# A minibinder for nascent polypeptide-associated complex protein

The target is the nascent polypeptide-associated complex protein of Candidatus Marsarchaeota, or possibly one domain of it. Proteins of this family associate with new chains as they leave the ribosome.

The site spans the target's N-terminal tail, the helix that follows it and a neighboring β-sheet. The binder has 94 residues and starts out facing this surface mainly with its two helices.

Target sequence: MGIKIRESDLKKIMRQIGISSQETIEAEEVVIIGKQKKIHIKEPNVFKIVMQGQTLYQIIGGVEIEENTMIVNVNQDDVNFIASQAGVSEEIAKKVLMEEKGDVAKALIRLKGKSV

Starting binder: DEKEVRVDVNLPVNGKPRTHRITVRKDEDGELYFKLEKKNEDGTWTVIIEKSSPDFDIVEFIDQIRKKFDPEDYPSLPRILAALLITLIYILAQ

This is the structural model for those sequences.
């Protein structure tokens, strides 16, 4: 069944409301880092819009994965232990340990179950 | 198949948080459904406008939004309309 909204009408209205440019941004992921949560959006459709001298980004679709960004105090000794036992860098070990909320055993299982 | 896009617009007005929600859905027959909502202080949503139309007139629809939109939130309106228009273009290309 036909959709009766013409693209030319939409473009006229966008100009009337002050949109001076728009552009599709090629992106594999958008990450939003908040005080209490972190949002990952995989395979998003990202649109950059300039209007009235301001830049806006609109994200449509994609697969959203939300995680808490609670402050997790990780012990550097635990990071070093994980890095040495799993054969990964301290940066990787710290990241995984923080994602597992300080749980050393879960971090190790996750890292040893993967080819690094 | 049915496609639905939901966009939350968070734009402070006079230093106060304001959230609006745009929902656009295209059903299997290609008919559009639209809803614009405002988030209340208690976390519930108030519908500003809701419409389904096979004979959708985008110019008239935007005029209806302007008439029903809370005047206190008018500084946000151009950006909300931009989000709506981009969302419509996206869902029509699907």
């Amino acid at each position: 069944m036909g959709i009766k909204i013409r693209e030319s009408d939409l473009k006229k209205i966008m100009r009337q409301i002050g949109i001076s440019s728009q552009e599709t941004i090629e992106a594999e992921e958008v990450v939003i880092i908040g005080k209490q949560k972190k949002i990952h959006i995989k395979e998003p459709n990202v649109f950059k819009i300039v209007m009235q001298g301001q830049t806006l980004y609109q994200i449509i679709g994609g697969v959203e994965i939300e995680e808490n960004t609670m402050i997790v105090n990780v012990n550097q000794d635990d990071v070093n232990f994980i890095a040495s036992q799993a054969g990964v860098s301290e940066e990787i070990a710290k990241k995984v340990l923080m994602e597992e909320k300080g749980d050393v055993a879960k971090a190790l299982i996750r890292l040893k179950g993967k080819s690094v | 198949d049915e496609k639905e896009v939901r966009v939350d617009v968070n734009l402070p007005v006079n230093g106060k948080p304001r959230t609006h929600r745009i929902t656009v859905r295209k059903d299997e027959d290609g008919e559009l459904y639209f809803k614009l909502e405002k988030k209340n202080e208690d976390g519930t949503w108030t519908v500003i406008i809701e419409k389904s139309s096979p004979d959708f007139d985008i110019v008239e629809f935007i005029d209806q939004i302007r008439k029903k939109f809370d005047p206190e939130d008018y500084p946000s309106l151009p950006r909300i309309l931009a989000a709506l228009l981009i969302t419509l273009i996206y869902i029509l290309a699907q």

All structures here are computed, and the effect of each change is inferred from how a prediction rates the interface, not from measurement. Each variant is built on and compared with the parent, the best design up to that point. Residues belong to the binder unless labelled as the target's.

## Helix 2 and the target's sheet

R79M + I86H changes two residues of helix 2. Arg79 hydrogen-bonds to target Gln54 and lies against target Leu56, while Ile86 sits on target Phe47, Ile49 and Gln58. Predicted binding is essentially unchanged, and the parent stays. Met79 keeps only the leucine contact, and His86 trades target Gln58 for a hydrogen bond to target Gln22, so gains and losses may cancel.

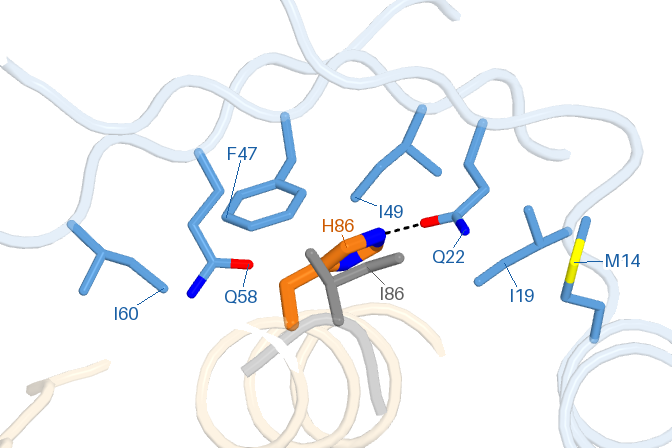
I86H beside target Gln22, Phe47, Ile49 and Gln58, with the old side chain gray, the new one orange and target residues blue. Only one of the repeated predictions is pictured each time, with dashes for its possible hydrogen bonds; the text goes by what most predictions agree on, which may be fewer bonds.

V5L + I58L + L81I exchanges aliphatic residues that touch the target's Ile60 (Val5), Ile5 and Ile13 (Ile58), and Ile17 (Leu81). This time predicted binding is reduced. The binder cannot be placed reliably, so contacts offer no explanation, though shape may matter even among similar side chains.

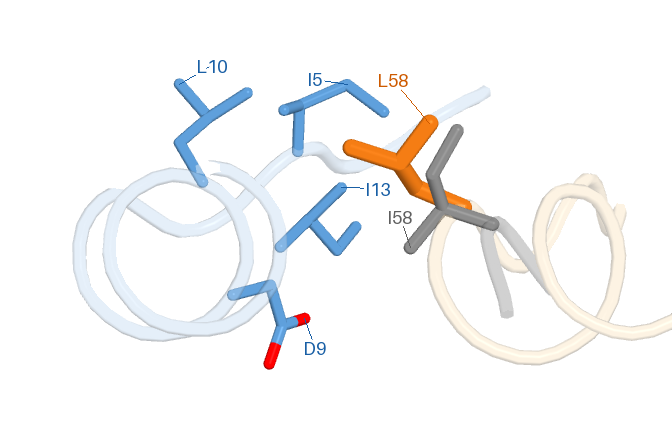
I58L with target Ile5, Asp9, Leu10 and Ile13.

R79I + A83H again replaces the arginine at target Gln54 and Leu56, along with an alanine whose backbone hydrogen-bonds to target Gln58. Predicted binding is improved, and this variant becomes the parent. Ile79 lies across target Met51 and Leu56, a nonpolar patch that plausibly suits it. His83 rests against target Gln58 and bonds to it through its side chain. Either swap could be responsible.

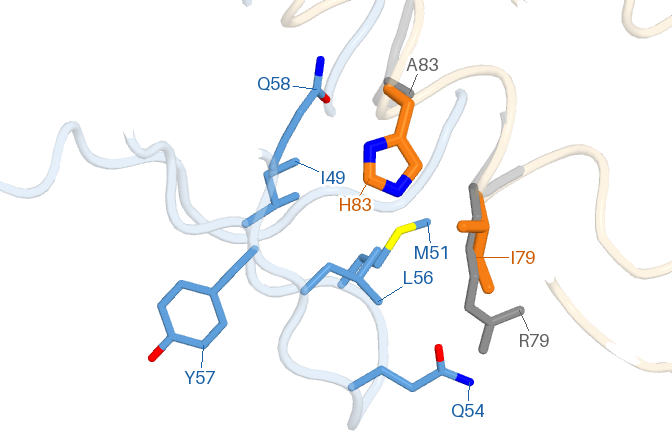
R79I and A83H near target Met51, Gln54, Leu56 and Gln58.

In P78F + I79Q + I86F, Pro78 only grazes target Ile17 and Met51, Ile79 covers target Met51 and Leu56, and Ile86 meets target Gln22, Phe47, Ile49 and Gln58. The swaps leave predicted binding about level and are not kept. Phe78 settles on target Ile17, and Gln79 exchanges the methionine for a hydrogen bond to target Gln54. Phe86 reaches target Ile19 but leaves target Phe47 and Gln58. These look like even trades.

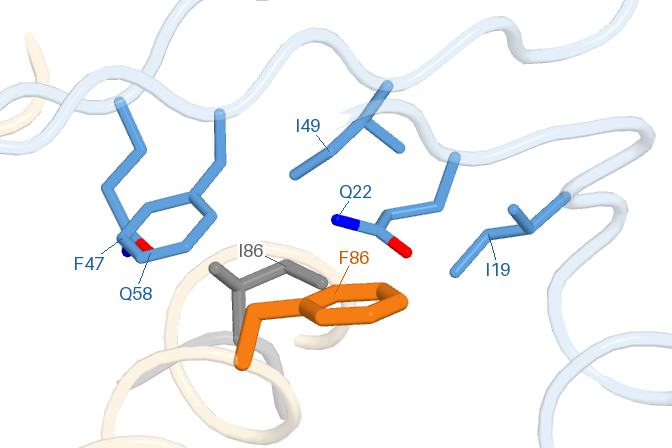
I86F among target Ile19, Gln22, Phe47, Ile49 and Gln58.

## Around the target's N-terminus

P78Y + L92M + A93R alters the lightly engaged Pro78, Leu92 on target Ile3 and Ile5, and Ala93, which has no stable partner. Predicted binding is greatly improved, making this the new parent. Tyr78 rests on target Ile17, Met92 stays on target Ile5, and Arg93 forms a salt bridge with target Glu7. Glu31, in strand 3, now hydrogen-bonds to the backbone of target Gly2 and touches target Lys4. The charge pair and a better-held tail probably help, but no single swap can be credited.

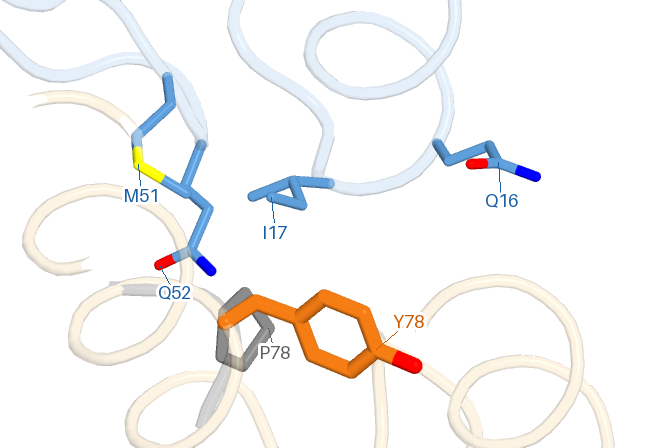
P78Y with target Gln16, Ile17, Met51 and Gln52.

P12I + P54Y replaces two loop prolines: Pro12 has no regular contact, and Pro54 touches target Met1. Predicted binding is sharply reduced. Ile12 finds no partner, and Tyr54 lies against target Gly2 and Lys4. Glu31 loses its bond to target Gly2, and Leu32 loses its backbone pairing with target Ile3. A larger, less rigid residue at 54 may unseat the tail.

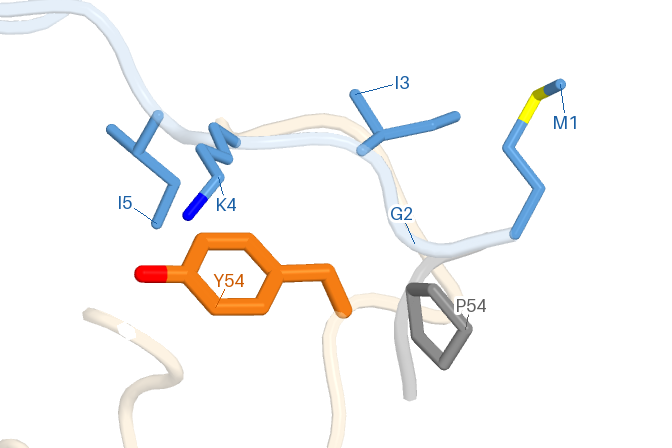
P54Y along target Met1 to Ile5.

E31K + P54Y + I86V combines swaps at Glu31 (on target Gly2 and Lys4), Pro54 (on target Met1) and Ile86 (on the sheet). Again there is a large reduction in predicted binding. Val86 keeps target Phe47, Ile49 and Gln58, but Lys31 disengages, Tyr54 only skims the tail, and Leu32's backbone pairing goes. The trouble seems to lie at the tail, where a lysine could repel target Lys4.

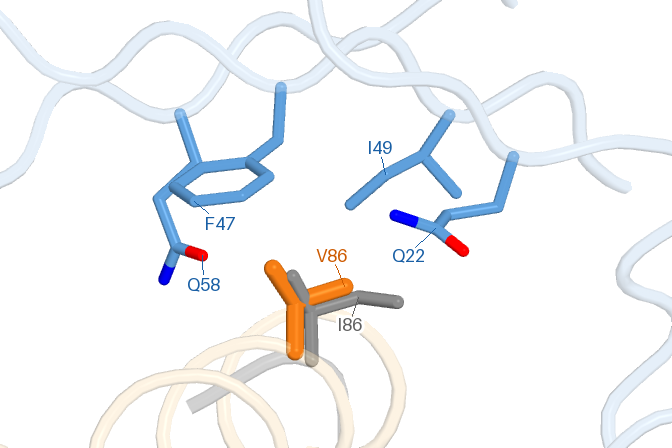
I86V facing target Gln22, Phe47, Ile49 and Gln58.

P54F + D63K + M92L changes Pro54 at target Met1, Asp63, which brushes target Gln16, and Met92 on target Ile5. The variant's predicted binding is much reduced. Leu92 holds the same contact, while Phe54 and Lys63 make none that persists, and Glu31 lets go of the tail. Losing Pro54 is a recurring suspect, though it is not isolated here.

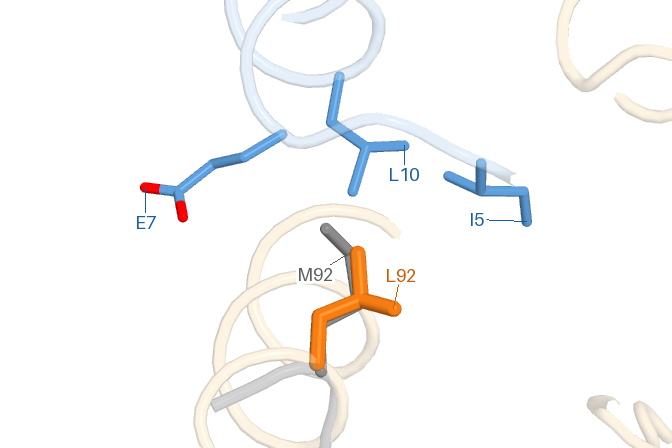
M92L near target Ile5, Glu7 and Leu10.

## The target's helix and its flanks

L32N + V59E + R93Y involves Leu32, paired with target Ile3 and touching target Ile5; Val59, on target Asp9, Lys12 and Ile13; and Arg93, bridged to target Glu7. Predicted binding comes out strongly reduced. Asn32 still touches target Ile3 but without the backbone bond, and Tyr93 cannot replace the salt bridge. Glu59 pairs with target Lys12 yet sits near the like charge of target Asp9, which may offset that gain.

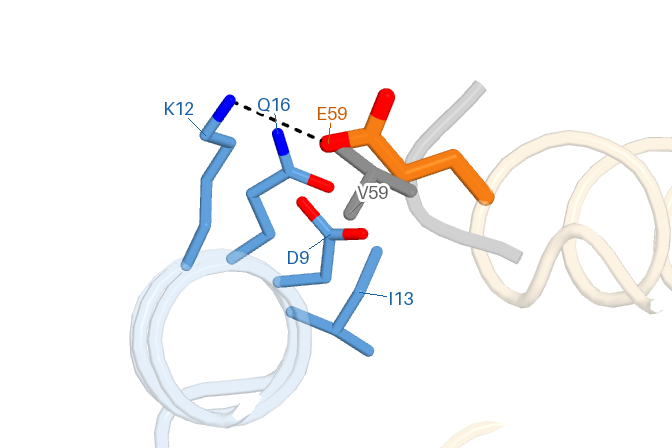
V59E facing target Asp9, Lys12, Ile13 and Gln16.

In R66G + P75D + L88T, Arg66 bonds to the backbone of target Gln16, Pro75's backbone bonds to target Gln52, and Leu88 touches target Ile5. Together they reduce predicted binding substantially. Both hydrogen bonds disappear, Thr88 contacts target Leu10 instead, and Glu31 leaves the tail. Glycine and threonine are also poor helix formers, which could add to the cost.

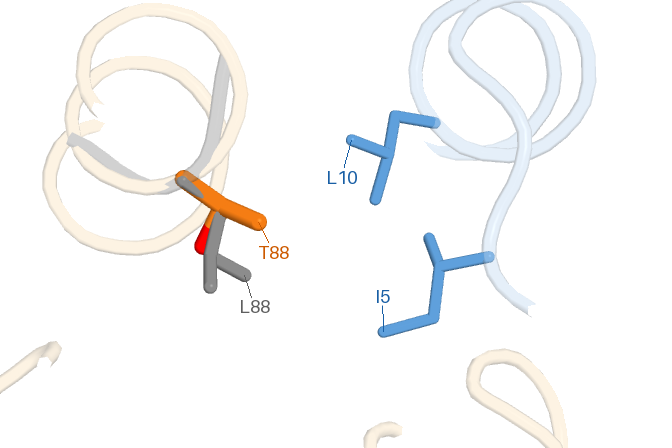
L88T with target Ile5 and Leu10.

V59S + P75W + H83I changes Val59 on the target's helix, Pro75 at target Gln52 and His83 at target Gln58. Here too, predicted binding is greatly reduced. Ser59 and Trp75 lack lasting contacts, and Ile83 only brushes the glutamine. Serine is probably too small and polar to cover target Ile13, and isoleucine's side chain cannot hydrogen-bond.

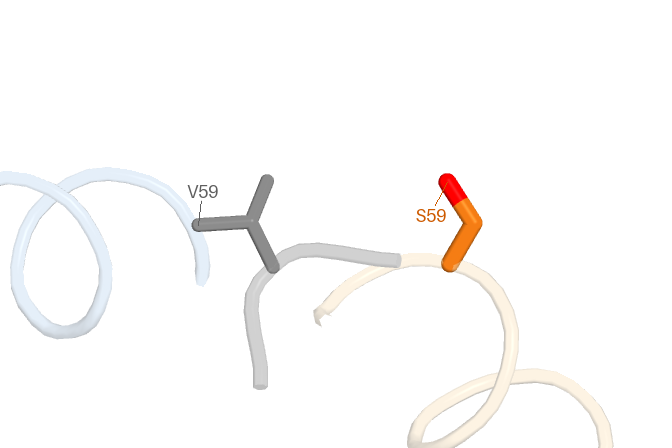
V59S, with the old binder laid onto the new pose and no target residue close enough to draw.

F56V + I79L + R93D alters Phe56 on target Ile3, Ile79 on target Met51, Gln52 and Leu56, and Arg93 at target Glu7. A steep reduction in predicted binding follows. Leu79 keeps both nonpolar partners, but Val56 hardly reaches target Ile3, and Glu31 detaches. Asp93 forms no bridge, as expected for an acid replacing a glutamate's positive partner.

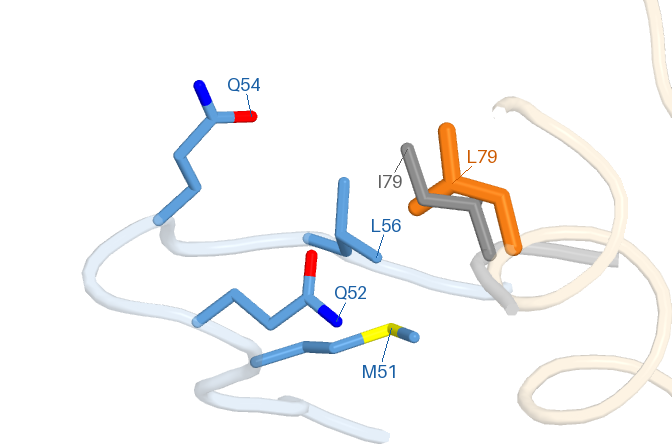
I79L beside target Met51, Gln52, Gln54 and Leu56.

## Strand 1 and the wider binding face

V5A + L11D + I86V changes Val5, now marginal at target Ile60, the uninvolved loop residue Leu11, and Ile86 on the sheet. Predicted binding is improved, and the variant takes over as parent. Ala5 stays marginal, Asp11 has no partner, and Val86 drops only target Gln22, while Met92 gains target Leu10. The contacts do not clearly explain the gain. Val86 evidently can be accommodated, which points to the tail swaps in E31K + P54Y + I86V as that variant's problem.

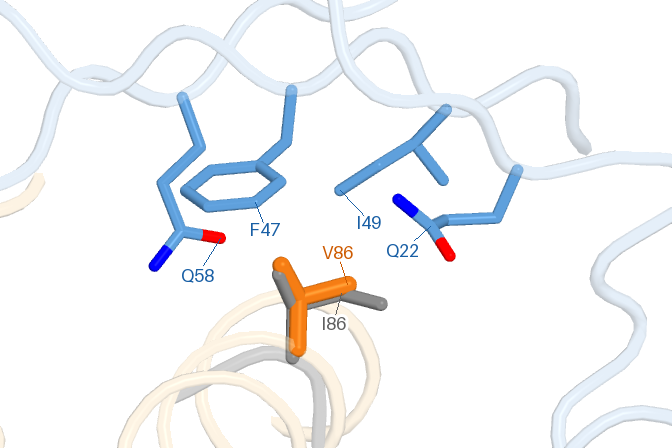
I86V with target Gln22, Phe47, Ile49 and Gln58.

I58L + A82S replaces Ile58, on target Ile5 and Ile13, and Ala82, against target Ile19 and Met51. Predicted binding is markedly reduced, even though Leu58 adds target Leu10. Ser82 loses the methionine, and Glu31 loses the salt bridge it makes with target Lys4 in the parent. A hydroxyl may suit the nonpolar spot poorly, but Leu58 also appeared in an earlier variant that lost ground.

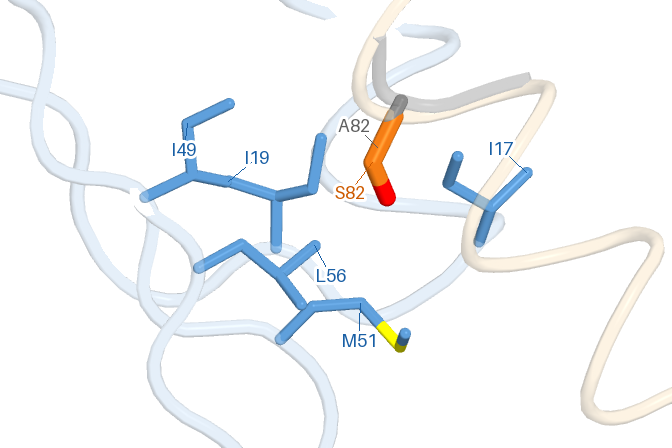
A82S among target Ile17, Ile19, Ile49, Met51 and Leu56.

V7Y + F34W + V59I enlarges Val7 (on target Gln58 and Ile60), Phe34 (on target Ile3) and Val59 (on the target's helix). The result is heavily reduced predicted binding. Tyr7 and Trp34 lose their partners, Ile59 loses target Lys12, and Leu32's backbone pairing breaks. The larger rings may not fit where the old residues sat.

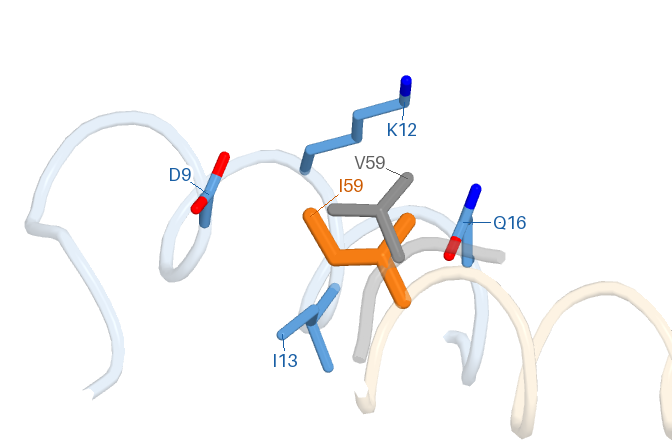
V59I with target Asp9, Lys12, Ile13 and Gln16.

E31K + I62L + D73E changes Glu31, which holds target Met1, Gly2 and Lys4, together with Ile62 at target Gln16 and Asp73, which has no partner. Predicted binding is reduced. Leu62 moves to target Ile13, and Glu73 stays uninvolved. Lys31 disengages, and Leu32 and Phe34 both lose target Ile3, consistent with the charge reversal releasing the tail.

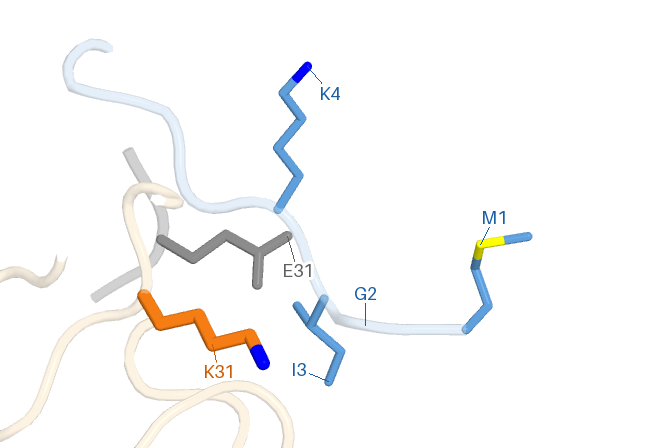
E31K beside target Met1, Gly2, Ile3 and Lys4.

A5E + L81Y replaces Ala5, at the fringe of target Ile60, and Leu81 on target Ile17. This pair reduces predicted binding severely and yields no trustworthy placement to interpret. The same happened when these positions changed together before, so either could be the sensitive one.

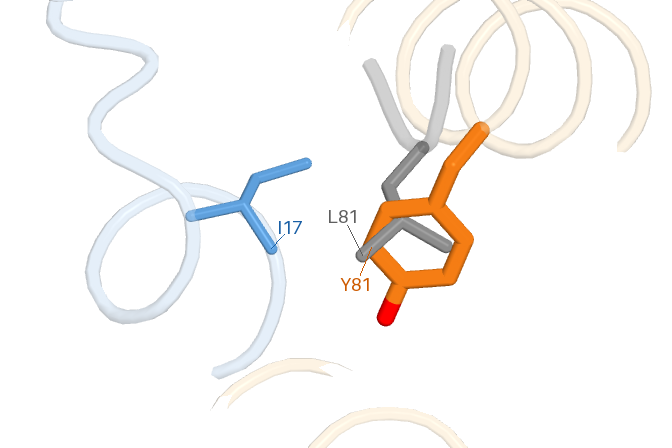
L81Y next to target Ile17.

V7T + P54L alters Val7 at target Gln58 and Ile60, and Pro54 at target Met1. Predicted binding is far reduced, and the binder shifts on the target. Thr7 loses its contacts, Leu54 meets target Ile5, and Glu31 comes off the tail. Aliphatic and aromatic replacements for Pro54 have now both accompanied large losses, suggesting that the proline shapes this loop.

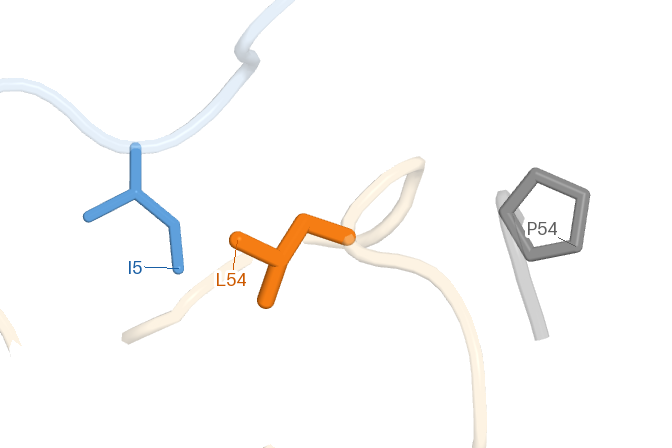
P54L near target Ile5, with the old binder laid onto the new pose.

E31K + H83M changes Glu31 on the tail and His83 at target Gln58. The effect on predicted binding is a large reduction. Lys31 again has no partner, Leu32's backbone pairing is lost, and Met83 keeps only its backbone bond to the glutamine. Weakening polar contacts in two separate regions is the likely cause.

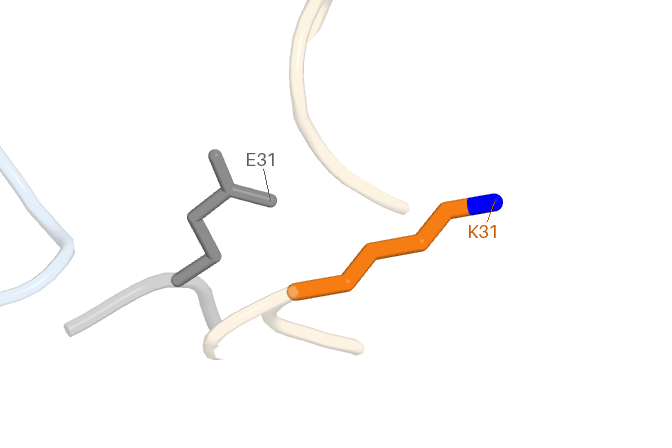
E31K, with the old binder laid onto the new pose and no target residue near enough to show.

## The resulting design

The best design is the parent produced by V5A + L11D + I86V, which also carries R79I + A83H and P78Y + L92M + A93R. Its predicted binding is greatly improved over the start, and its interface is modelled with confidence.

Final binder: DEKEARVDVNDPVNGKPRTHRITVRKDEDGELYFKLEKKNEDGTWTVIIEKSSPDFDIVEFIDQIRKKFDPEDYPSLYIILAHLLVTLIYIMRQ

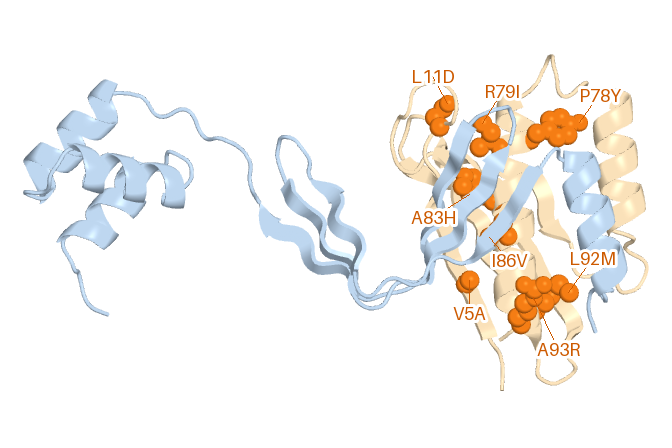
The whole final complex, with the target pale blue, the binder pale orange and side chains that differ from the start as orange spheres.

## What the target wants

The predictions favor a binder that holds the target's tail, helix and sheet together, although swaps came in groups and individual preferences remain inferences. At the tail they favor an acid at 31 for target Gly2 and Lys4, Leu32 paired with target Ile3, phenylalanines at 34 and 56, and proline at 54. Loss of tail contacts is the most common feature of variants with reduced predicted binding, even when the swaps lie elsewhere.

Along the target's helix and its flanks, they favor nonpolar residues such as Ile58, Val59, Leu81, Ala82, Leu85, Leu88, Ile89 and Met92, with Tyr78 on target Ile17. Arginines suit the two ends, 93 at target Glu7 and 66 at target Gln16. On the sheet side, they favor Val7, Pro75, Ile79 and Tyr90, with His83 and Thr87 hydrogen-bonding to target Gln58. Position 86 appears tolerant, with valine in the best design.

The predictions argue against lysine at 31, replacing Pro54 or Pro75, and giving up the positive charge at 93 or the side-chain hydrogen bond at 83. They also disfavor larger rings at 7 and 34, and polar residues at 7, 32, 59, 82 and 88.